# Editing a nanobody against a YwqK family antitoxin

The target is a bacterial toxin-antitoxin system YwqK family antitoxin.

Target sequence: MKKVLILIVALSMISCGNNSKEIDLSLLENRSGTFYEKGMDKPFTGKVTAQYPDGQKMLESYWKDGKQEGKQIQYYKDGKPKIEGIFKDGKANGLIKVYDEFGKIIVQEEWRDGVKVKK

Starting nanobody, numbered sequentially along the chain: EVQLVESGGGVVQPGGSLRLSCAASGFPFSELASSWVRQAPGKGPEWVSWINPEGSFTFYADSVKGRFTISRDNSKNTLYLQMNSLRPEDTALYYCARDYGPVPARVLDYSSQGTLVTVSS

Folding the sequences together gives this model.
């Protein structure tokens, strides 16, 4: 009889109240490879966004301790995805997808620790 | 075939200036962010600067802020780095790279040869 492993509730059951500070990309500042909100002395954790001049969303990016962490998305002006990527500790770590304006994938690459995986 | 070809390096005295170019082909250059990366002798790669696809946002390493300017001409598929007030510590092989992140993500392709910058009296 296998020892019962107490299962953490499936990934979808853990919903943290997000301590998500959201700032515009223009307020993000690089200090020796670690990113900060301008005027702050702690590495940035939270969400960074930017908009096109007409107000449409251009990008969403997620940060932990001044490094990109998790899913990163860039958009066309019509709201369709342009570039999707998975990042860990500021490095690409997962699939990178680039789409054309019609939603067709035109680049798909796997990355691990900031290095493209050749297959 | 994806190609990135750097040029414009050379030998210059401290305080001098150089302009680097990077000719891109074989991929949708105008849709991707671009970075400059450098590698000094005996050291690992150091990210230098980043520019978004439209050229409307830029980032710089602290060591080069105020001295270096990144730019791009999407009609010519070309990335530039204007380097002013050069210092001996700027001596390195300079590479351009595709960058898939919405900000500098260090998604770097090292298949290119780079262009050597030597700052020496």
């Amino acid at each position: 009889m296998k020892k019962v492993l107490i299962l953490i509730v499936a990934l979808s059951m853990i919903s943290c109240g997000n301590n998500s500070k959201e700032i515009d990309l223009s307020l993000l500042e690089n200090r020796s490879g670690t990113f900060y909100e301008k005027g702050m002395d702690k590495p940035f954790t939270g969400k960074v966004t930017a908009q096109y001049p007409d107000g449409q969303k251009m990008l969403e990016s997620y940060w932990k301790d001044g490094k990109q962490e998790g899913k990163q998305i860039q958009y066309y002006k019509d709201g369709k995805p342009k570039i999707e990527g998975i990042f860990k500790d500021g490095k690409a770590n997962g699939l990178i997808k680039v789409y054309d304006e019609f939603g067709k994938i035109i680049v798909q690459e796997e990355w691990r620790d900031g290095v493209k995986v050749k297959k | 075939e994806v190609q990135l070809v750097e040029s414009g390096g050379g030998v210059v005295q401290p305080g001098g200036s150089l302009r680097l170019s990077c000719a891109a082909s074989g991929f949708p250059f105008s849709e991707l962010a671009s970075s400059w990366v450098r590698q000094a002798p005996g050291k690992g790669p150091e990210w230098v600067s980043w520019i978004n696809p439209e050229g409307s946002f830029t980032f710089y390493a602290d060591s080069v802020k105020g001295r270096f300017t990144i730019s791009r001409d999407n009609s010519k598929n070309t990335l530039y780095l204007q380097m002013n007030s050069l210092r001996p510590e700027d001596t390195a092989l300079y590479y351009c790279a595709r960058d898939y992140g919405p900000v500098p993500a260090r998604v770097l392709d090292y298949s290119s040869q780079g262009t050597l910058v030597t700052v020496s009296s």

All structures and binding outcomes here are computed predictions, with no measurements behind them.

## Trial 1: tyrosine in place of Glu31

Problem: Evaluate how tyrosine in place of Glu31 affects this binder compared with the incumbent, the best design so far.

Solution: It probably matches the incumbent, so the starting design stays. Glutamate's salt bridge with target Lys82 gives way to packing against Val98, Asp100, Glu101 and Ile106, plus a hydrogen bond to Glu101. Losing the bridge and some packing elsewhere may offset these gains.

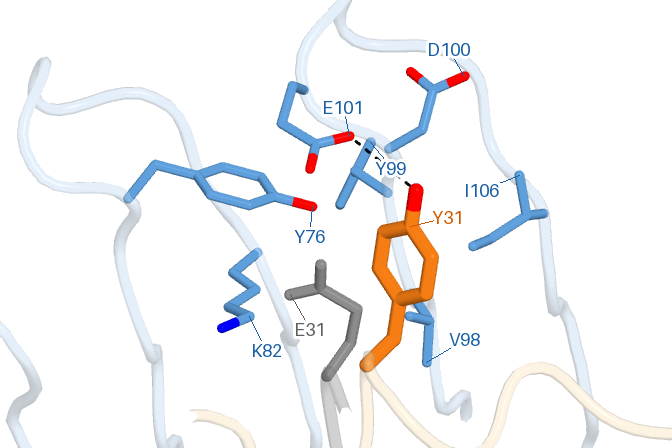
Tyrosine (new, orange) in place of Glu31 (old, gray), with target residues (blue) including Lys82 and Glu101. These views use one predicted model apiece and draw its polar contacts as dashes; the text goes by what most predictions agree on, which may be fewer bonds.

## Trial 2: threonine in place of Arg106, tyrosine in place of Val107

Problem: Do these two binder edits favour binding or disfavour it?

Solution: Neither, the prediction suggests, and both are dropped. Arg106 only grazes the target, and threonine finds no lasting contact. Tyrosine gives up valine's packing against target Phe87, Ala92 and Trp111, so those contacts appear dispensable here.

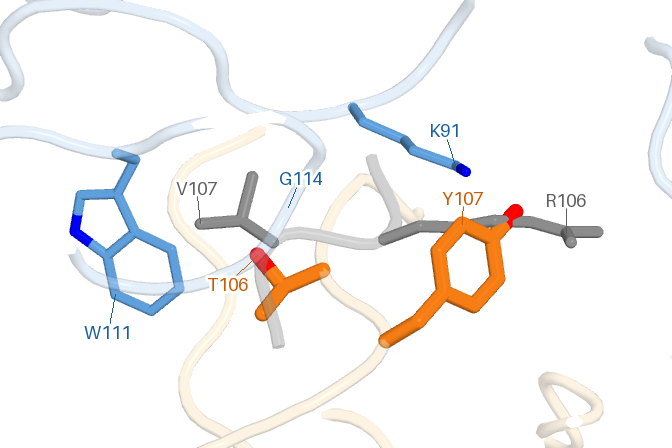
Threonine and tyrosine at binder positions 106 and 107, with target Lys91, Trp111 and Gly114, the old binder overlaid on the new pose.

## Trial 3: leucine in place of Ala105

Problem: Is leucine in place of the binder's Ala105 deleterious to binding?

Solution: Yes, it is predicted to be deleterious, and alanine stays. Alanine rests against target Phe87, whereas the leucine variant cannot be placed reliably. There may be too little room for a side chain that long.

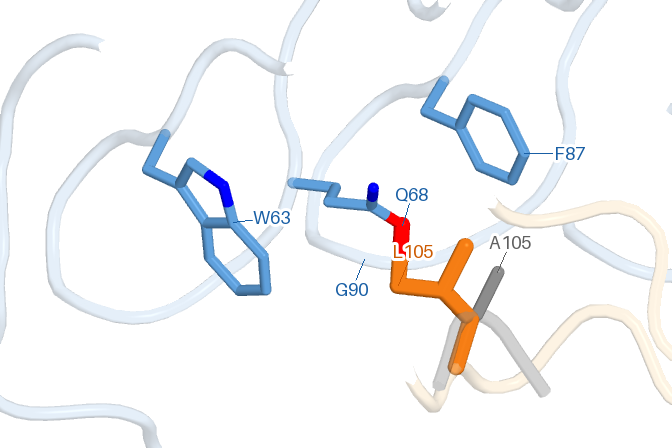
Leucine in place of Ala105, with target Trp63, Gln68 and Phe87.

## Trial 4: lysine in place of Gly101

Problem: Evaluate how lysine in place of Gly101 affects this binder.

Solution: It probably underperforms the incumbent and is discarded. Glycine's backbone hydrogen-bonds to target Gln74; with lysine, the binding arrangement becomes uncertain. Having no side chain, glycine may permit a close approach or backbone bend that lysine hinders.

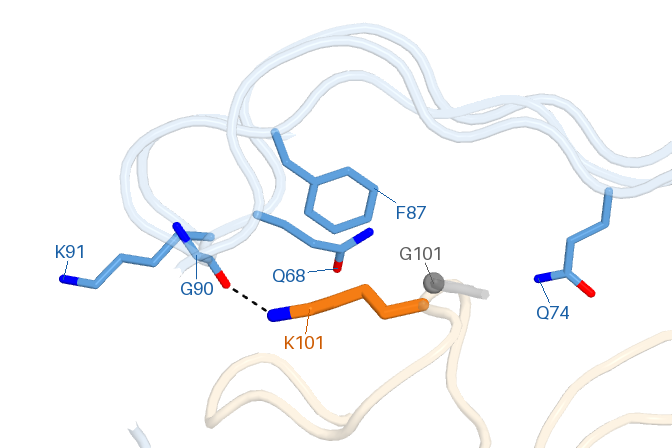
Lysine in place of Gly101, with target Gln68, Gln74 and Phe87.

## Trial 5: phenylalanine in place of Glu31

Problem: Does phenylalanine in place of the binder's Glu31 favour binding or disfavour it?

Solution: Neither, as modelled, so the incumbent stands. The ring lies against target Val98 and Ile106 but forfeits the salt bridge with Lys82. As with tyrosine, aromatic packing seems an even trade for the charge pair.

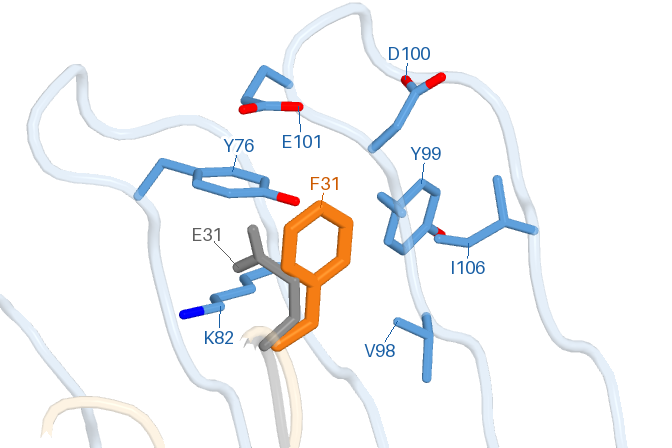
Phenylalanine in place of Glu31, with target Lys82, Val98 and Ile106.

## Trial 6: leucine in place of Phe59, aspartate in place of Tyr100

Problem: Is this pair of binder edits deleterious to binding?

Solution: Yes, severely so in the prediction, and both are discarded. Phe59 packs against target Leu25, Leu28 and Phe35. Tyr100 covers target Ile96, Val98, Val107, Glu109 and Trp111, and hydrogen-bonds to Glu109 and, through its backbone, Gln74. The variant has no dependable placement. Aspartate plausibly suits this greasy, acid-edged patch poorly, but the trial cannot separate the edits.

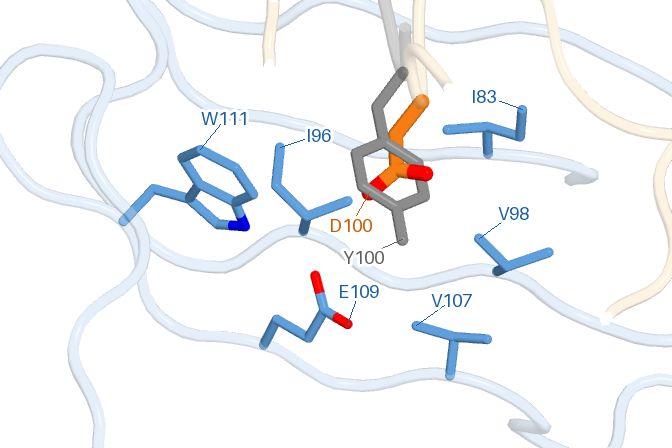
Aspartate in place of Tyr100, overlaid on the earlier pose, with target Ile96, Glu109 and Trp111.

## Trial 7: valine in place of Ala105, alanine in place of Val107

Problem: Evaluate how exchanging these two residues affects the binder.

Solution: It probably matches the incumbent, which stays. Val105 touches target Gln68 as well as Phe87, while Ala107 keeps only Phe87 among valine's partners. Binder Arg106 gains a backbone hydrogen bond with target Ala92, but binder Tyr100 loses its bond to target Glu109. These changes may cancel.

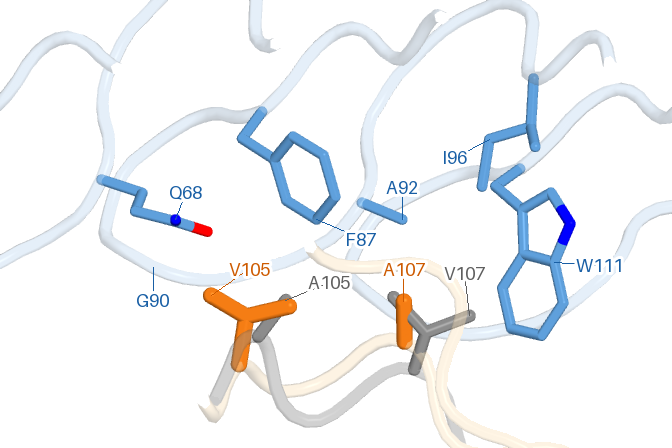
Valine and alanine at binder positions 105 and 107, with target Gln68, Phe87 and Ala92.

## Trial 8: glutamine in place of Gly101

Problem: Does glutamine in place of the binder's Gly101 favour binding or disfavour it?

Solution: It disfavours predicted binding, so glycine remains. The modelled complex is too uncertain to show whether the backbone bond to target Gln74 survives. Since neutral glutamine also suffers, size or backbone shape is a likelier explanation than lysine's charge.

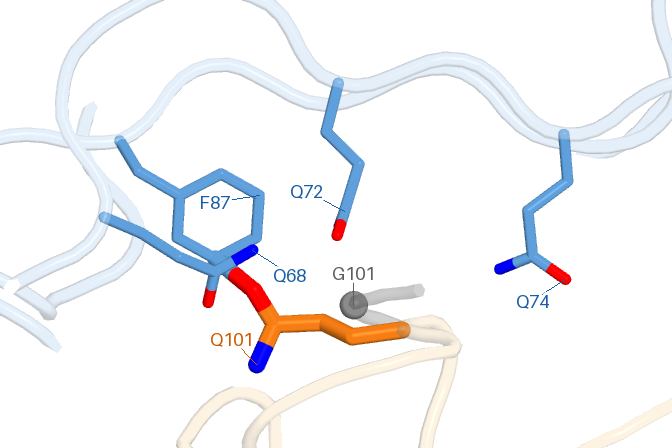
Glutamine in place of Gly101, with target Gln72, Gln74 and Phe87.

## Trial 9: leucine in place of Phe59

Problem: Is leucine in place of the binder's Phe59 deleterious on its own?

Solution: Yes, it is expected to be, and is dropped. No reliable binding geometry emerges; leucine may be too small to span target Leu25, Leu28 and Phe35 as the ring does. The larger setback in trial 6 suggests that aspartate added harm of its own.

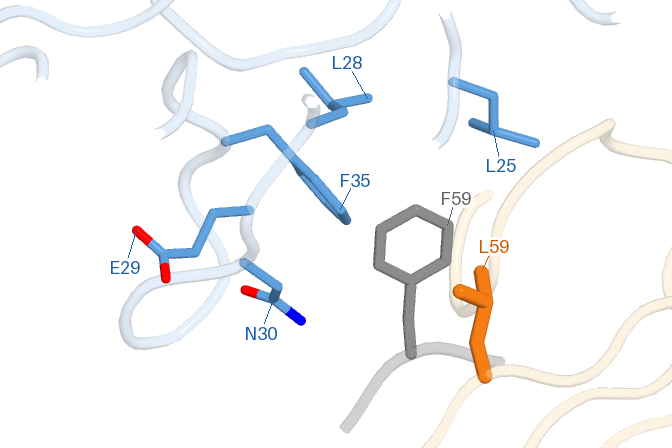
Leucine in place of Phe59, with target Leu25, Leu28 and Phe35.

## Trial 10: threonine in place of Val103, alanine in place of Val107

Problem: Evaluate how these edits together affect the binder.

Solution: The variant probably outperforms the incumbent and replaces it. Threonine, shaped like valine but bearing a hydroxyl, still packs against target Leu25 and Trp63 and now hydrogen-bonds to Gln68. Ala107 keeps target Phe87, and binder Arg106 again bonds to target Ala92, backbone to backbone. Neither edit is tested alone, so the credit belongs to the pair.

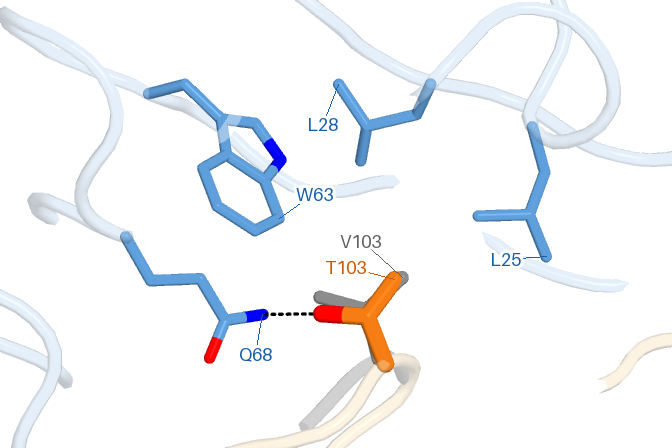
Threonine in place of Val103, with target Leu25, Trp63 and Gln68.

## Trial 11: lysine in place of Gly101

Problem: Does lysine in place of Gly101 favour binding or disfavour it in the new incumbent?

Solution: It strongly disfavours computed binding and is rejected. Glycine's backbone bond to target Gln74 again gives way to an uncertain complex. The nearby edits apparently make this position no more accommodating.

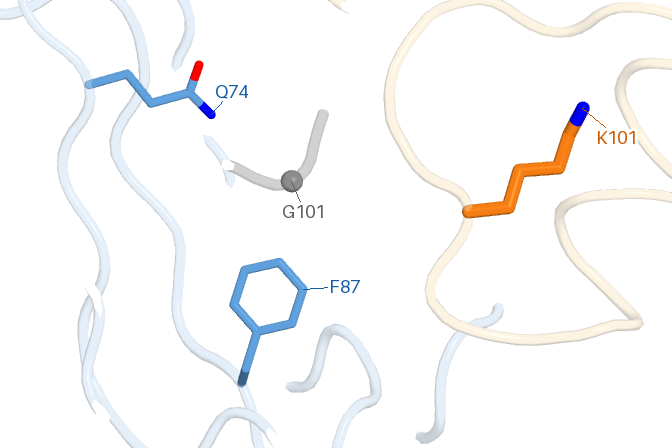
Lysine in place of Gly101, overlaid on the earlier pose, with target Gln74 and Phe87.

## Trial 12: serine in place of both Pro102 and Ala105

Problem: Are these two serines in the binder deleterious to binding?

Solution: No; they are predicted to be advantageous, and both are kept. Ser102 preserves proline's packing against target Leu59, Gln72 and Gln74, and adds backbone and side-chain hydrogen bonds to Gln72. Binder Tyr100 gains a backbone bond to that glutamine too. Ser105, like alanine, rests on target Phe87. The new bonds may explain the gain, though neither edit is isolated.

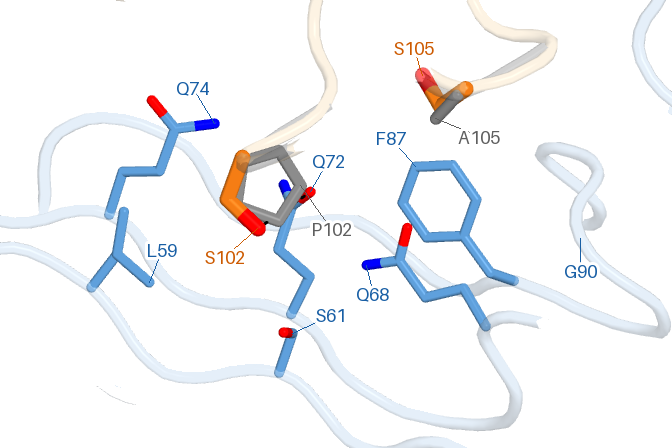
Serines in place of Pro102 and Ala105, with target Leu59, Gln72, Gln74 and Phe87.

## Trial 13: phenylalanine in place of Ser102

Problem: Evaluate how phenylalanine in place of Ser102 affects this binder.

Solution: It probably underperforms the incumbent by a wide margin, so serine stays. The ring contacts target Leu59, Ser61, Gln72 and Gln74, but both of serine's hydrogen bonds to Gln72 disappear. Proline also lacked them, so bulk may add to the penalty.

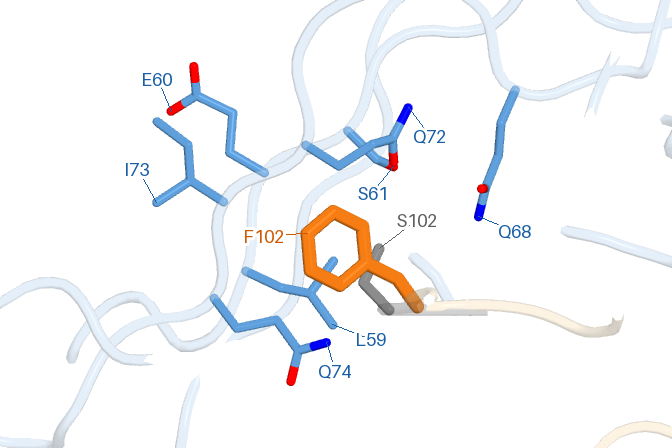
Phenylalanine in place of Ser102, with target Leu59, Ser61, Gln72 and Gln74.

## Trial 14: valine in place of Thr103, glycine in place of Arg106

Problem: Do these binder edits favour binding or disfavour it?

Solution: Neither, by prediction, and the incumbent stays. Valine retains contact with target Trp63 but loses the hydrogen bond to Gln68. Glycine keeps the backbone bond with target Ala92 but loses the packing against Lys91. Neither lost contact seems essential, although opposing effects could be hidden.

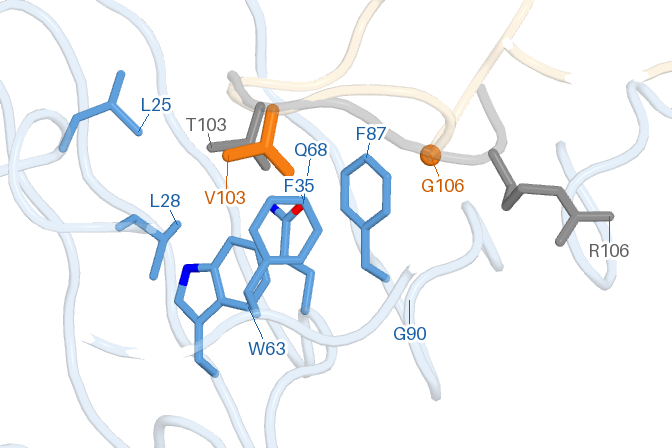
Valine and glycine at binder positions 103 and 106, with target Trp63, Gln68 and Phe87.

## Trial 15: tryptophan in place of Leu32

Problem: Is tryptophan in place of the binder's Leu32 deleterious to binding?

Solution: No; it is modelled as advantageous and carried forward. The incumbent's leucine touches only target Ile83, while tryptophan also reaches Val98. Binder Ala107 shifts from target Phe87 to Trp111, and two close approaches between like charges disappear. The broad ring plausibly covers more hydrophobic surface.

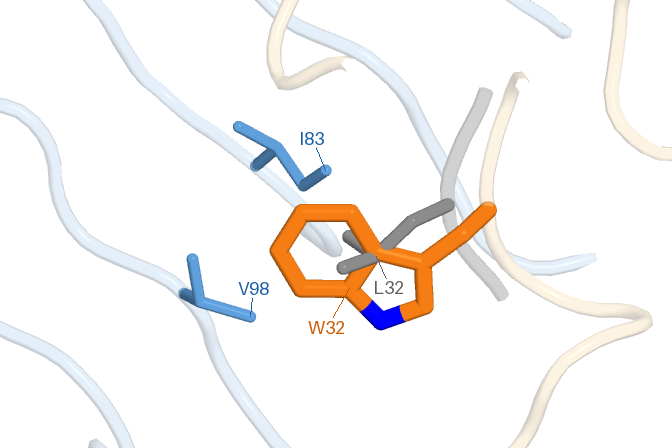
Tryptophan in place of Leu32, with target Ile83 and Val98.

## Trial 16: serine in place of Glu31, glutamine in place of Ser102

Problem: Evaluate how this pair of edits affects the binder.

Solution: It probably falls far below the incumbent, and both edits are dropped. Ser31 only brushes target Tyr76 and Lys82, losing glutamate's salt bridge and backbone bond to Lys82. Gln102 trades the side-chain bond to target Gln72 for bonds to Ser61 and the backbones of Glu60 and Ile73. Binder Trp32 loses target Ile83. Either edit could be responsible, and new hydrogen bonds evidently guarantee nothing.

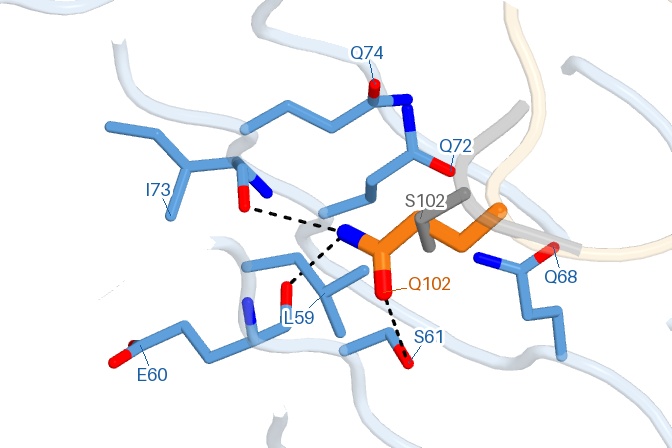
Glutamine in place of Ser102, with target Glu60, Ser61, Gln72 and Ile73.

## Trial 17: isoleucine in place of Glu31

Problem: Does isoleucine in place of the binder's Glu31 favour binding or disfavour it?

Solution: It favours predicted binding and joins the incumbent. Glutamate pairs with target Lys82 but also lies near the like-charged Glu101; isoleucine simply packs against Lys82. Binder Trp32 exchanges target Ile83 for Ile106 and Val107, and binder Glu54 gains a hydrogen bond to target Tyr52. Relieved repulsion and repacking may outweigh the lost bridge. The aromatic edits here also removed the charge without benefit, but in a binder lacking Trp32.

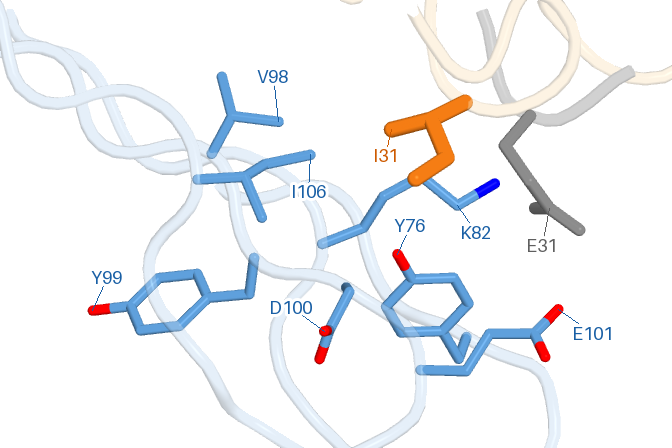
Isoleucine in place of Glu31, with target Tyr76, Lys82 and Glu101.

## Trial 18: isoleucine in place of Tyr100

Problem: Is isoleucine in place of the binder's Tyr100 deleterious to binding?

Solution: Yes, it is computed to be deleterious, so tyrosine stays. Isoleucine keeps the backbone bonds to target Gln72 and Gln74 and touches Phe87 and Ile96, but loses Val98, Trp111 and the hydrogen bond to Glu109. Tyrosine's reach and hydroxyl probably offer more than hydrophobicity alone.

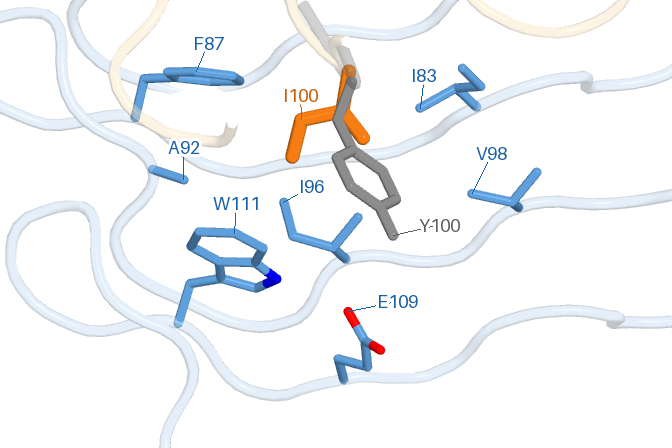
Isoleucine in place of Tyr100, with target Ile96, Val98, Glu109 and Trp111.

## Trial 19: asparagine in place of Ile31

Problem: Evaluate how asparagine in place of Ile31 affects this binder.

Solution: It probably underperforms the incumbent, and isoleucine remains. Where isoleucine packs against target Lys82, asparagine makes only glancing contact, and binder Trp32 loses target Ile106 and Val107. Being uncharged seems insufficient here; isoleucine's nonpolar shape may also help seat the neighbouring tryptophan.

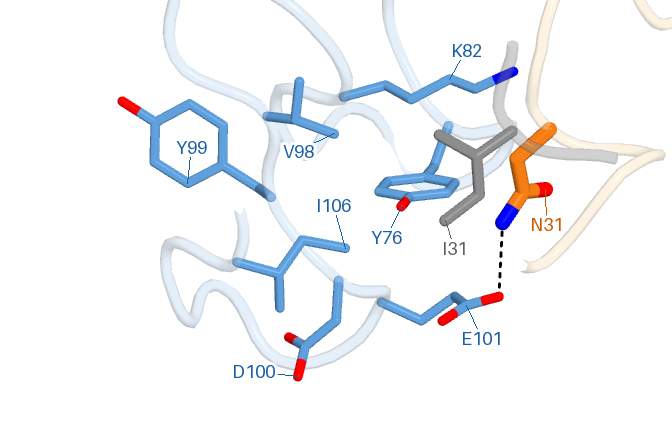
Asparagine in place of Ile31, with target Tyr76, Lys82 and Glu101.

## The final design and what this target wants

The best design comes from trial 17 and is predicted to bind far better than the start, with a confidently modelled interface. Its new residues are Ile31, Trp32, Ser102, Thr103, Ser105 and Ala107.

Final sequence: EVQLVESGGGVVQPGGSLRLSCAASGFPFSIWASSWVRQAPGKGPEWVSWINPEGSFTFYADSVKGRFTISRDNSKNTLYLQMNSLRPEDTALYYCARDYGSTPSRALDYSSQGTLVTVSS

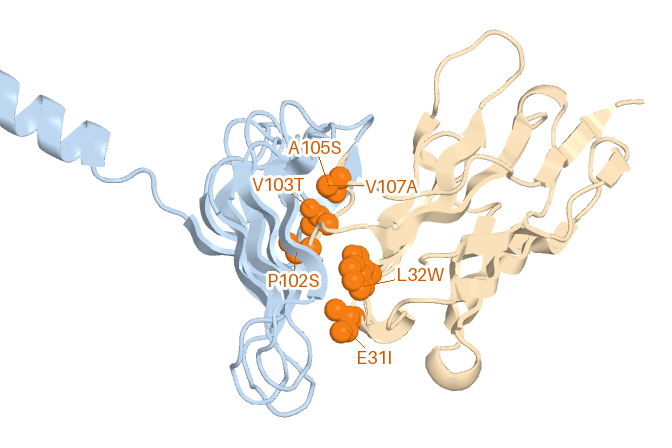
The whole final complex, with the target pale blue, the binder pale orange and side chains that differ from the start as orange spheres.

The predictions favour aromatic binder residues on the target's hydrophobic patches: Phe59 against Leu25, Leu28 and Phe35; Tyr100 against Ile96, Val98 and Trp111, with a hydrogen bond to Glu109; and Trp32 against Val98, Ile106 and Val107. Beside that tryptophan, they prefer isoleucine at position 31 to glutamate or asparagine.

Facing target Gln72 and Gln74, they favour small binder residues that make hydrogen bonds, namely Gly101 and Ser102. Compact Thr103, Ser105 and Ala107 suit the rest of the loop, though their support comes from paired edits, and binder positions 103, 106 and 107 appear fairly tolerant.

In the binder, the predictions argue against long side chains at 101, a bulky ring at 102, leucine at 105, and giving up the aromatic rings at 59 and 100.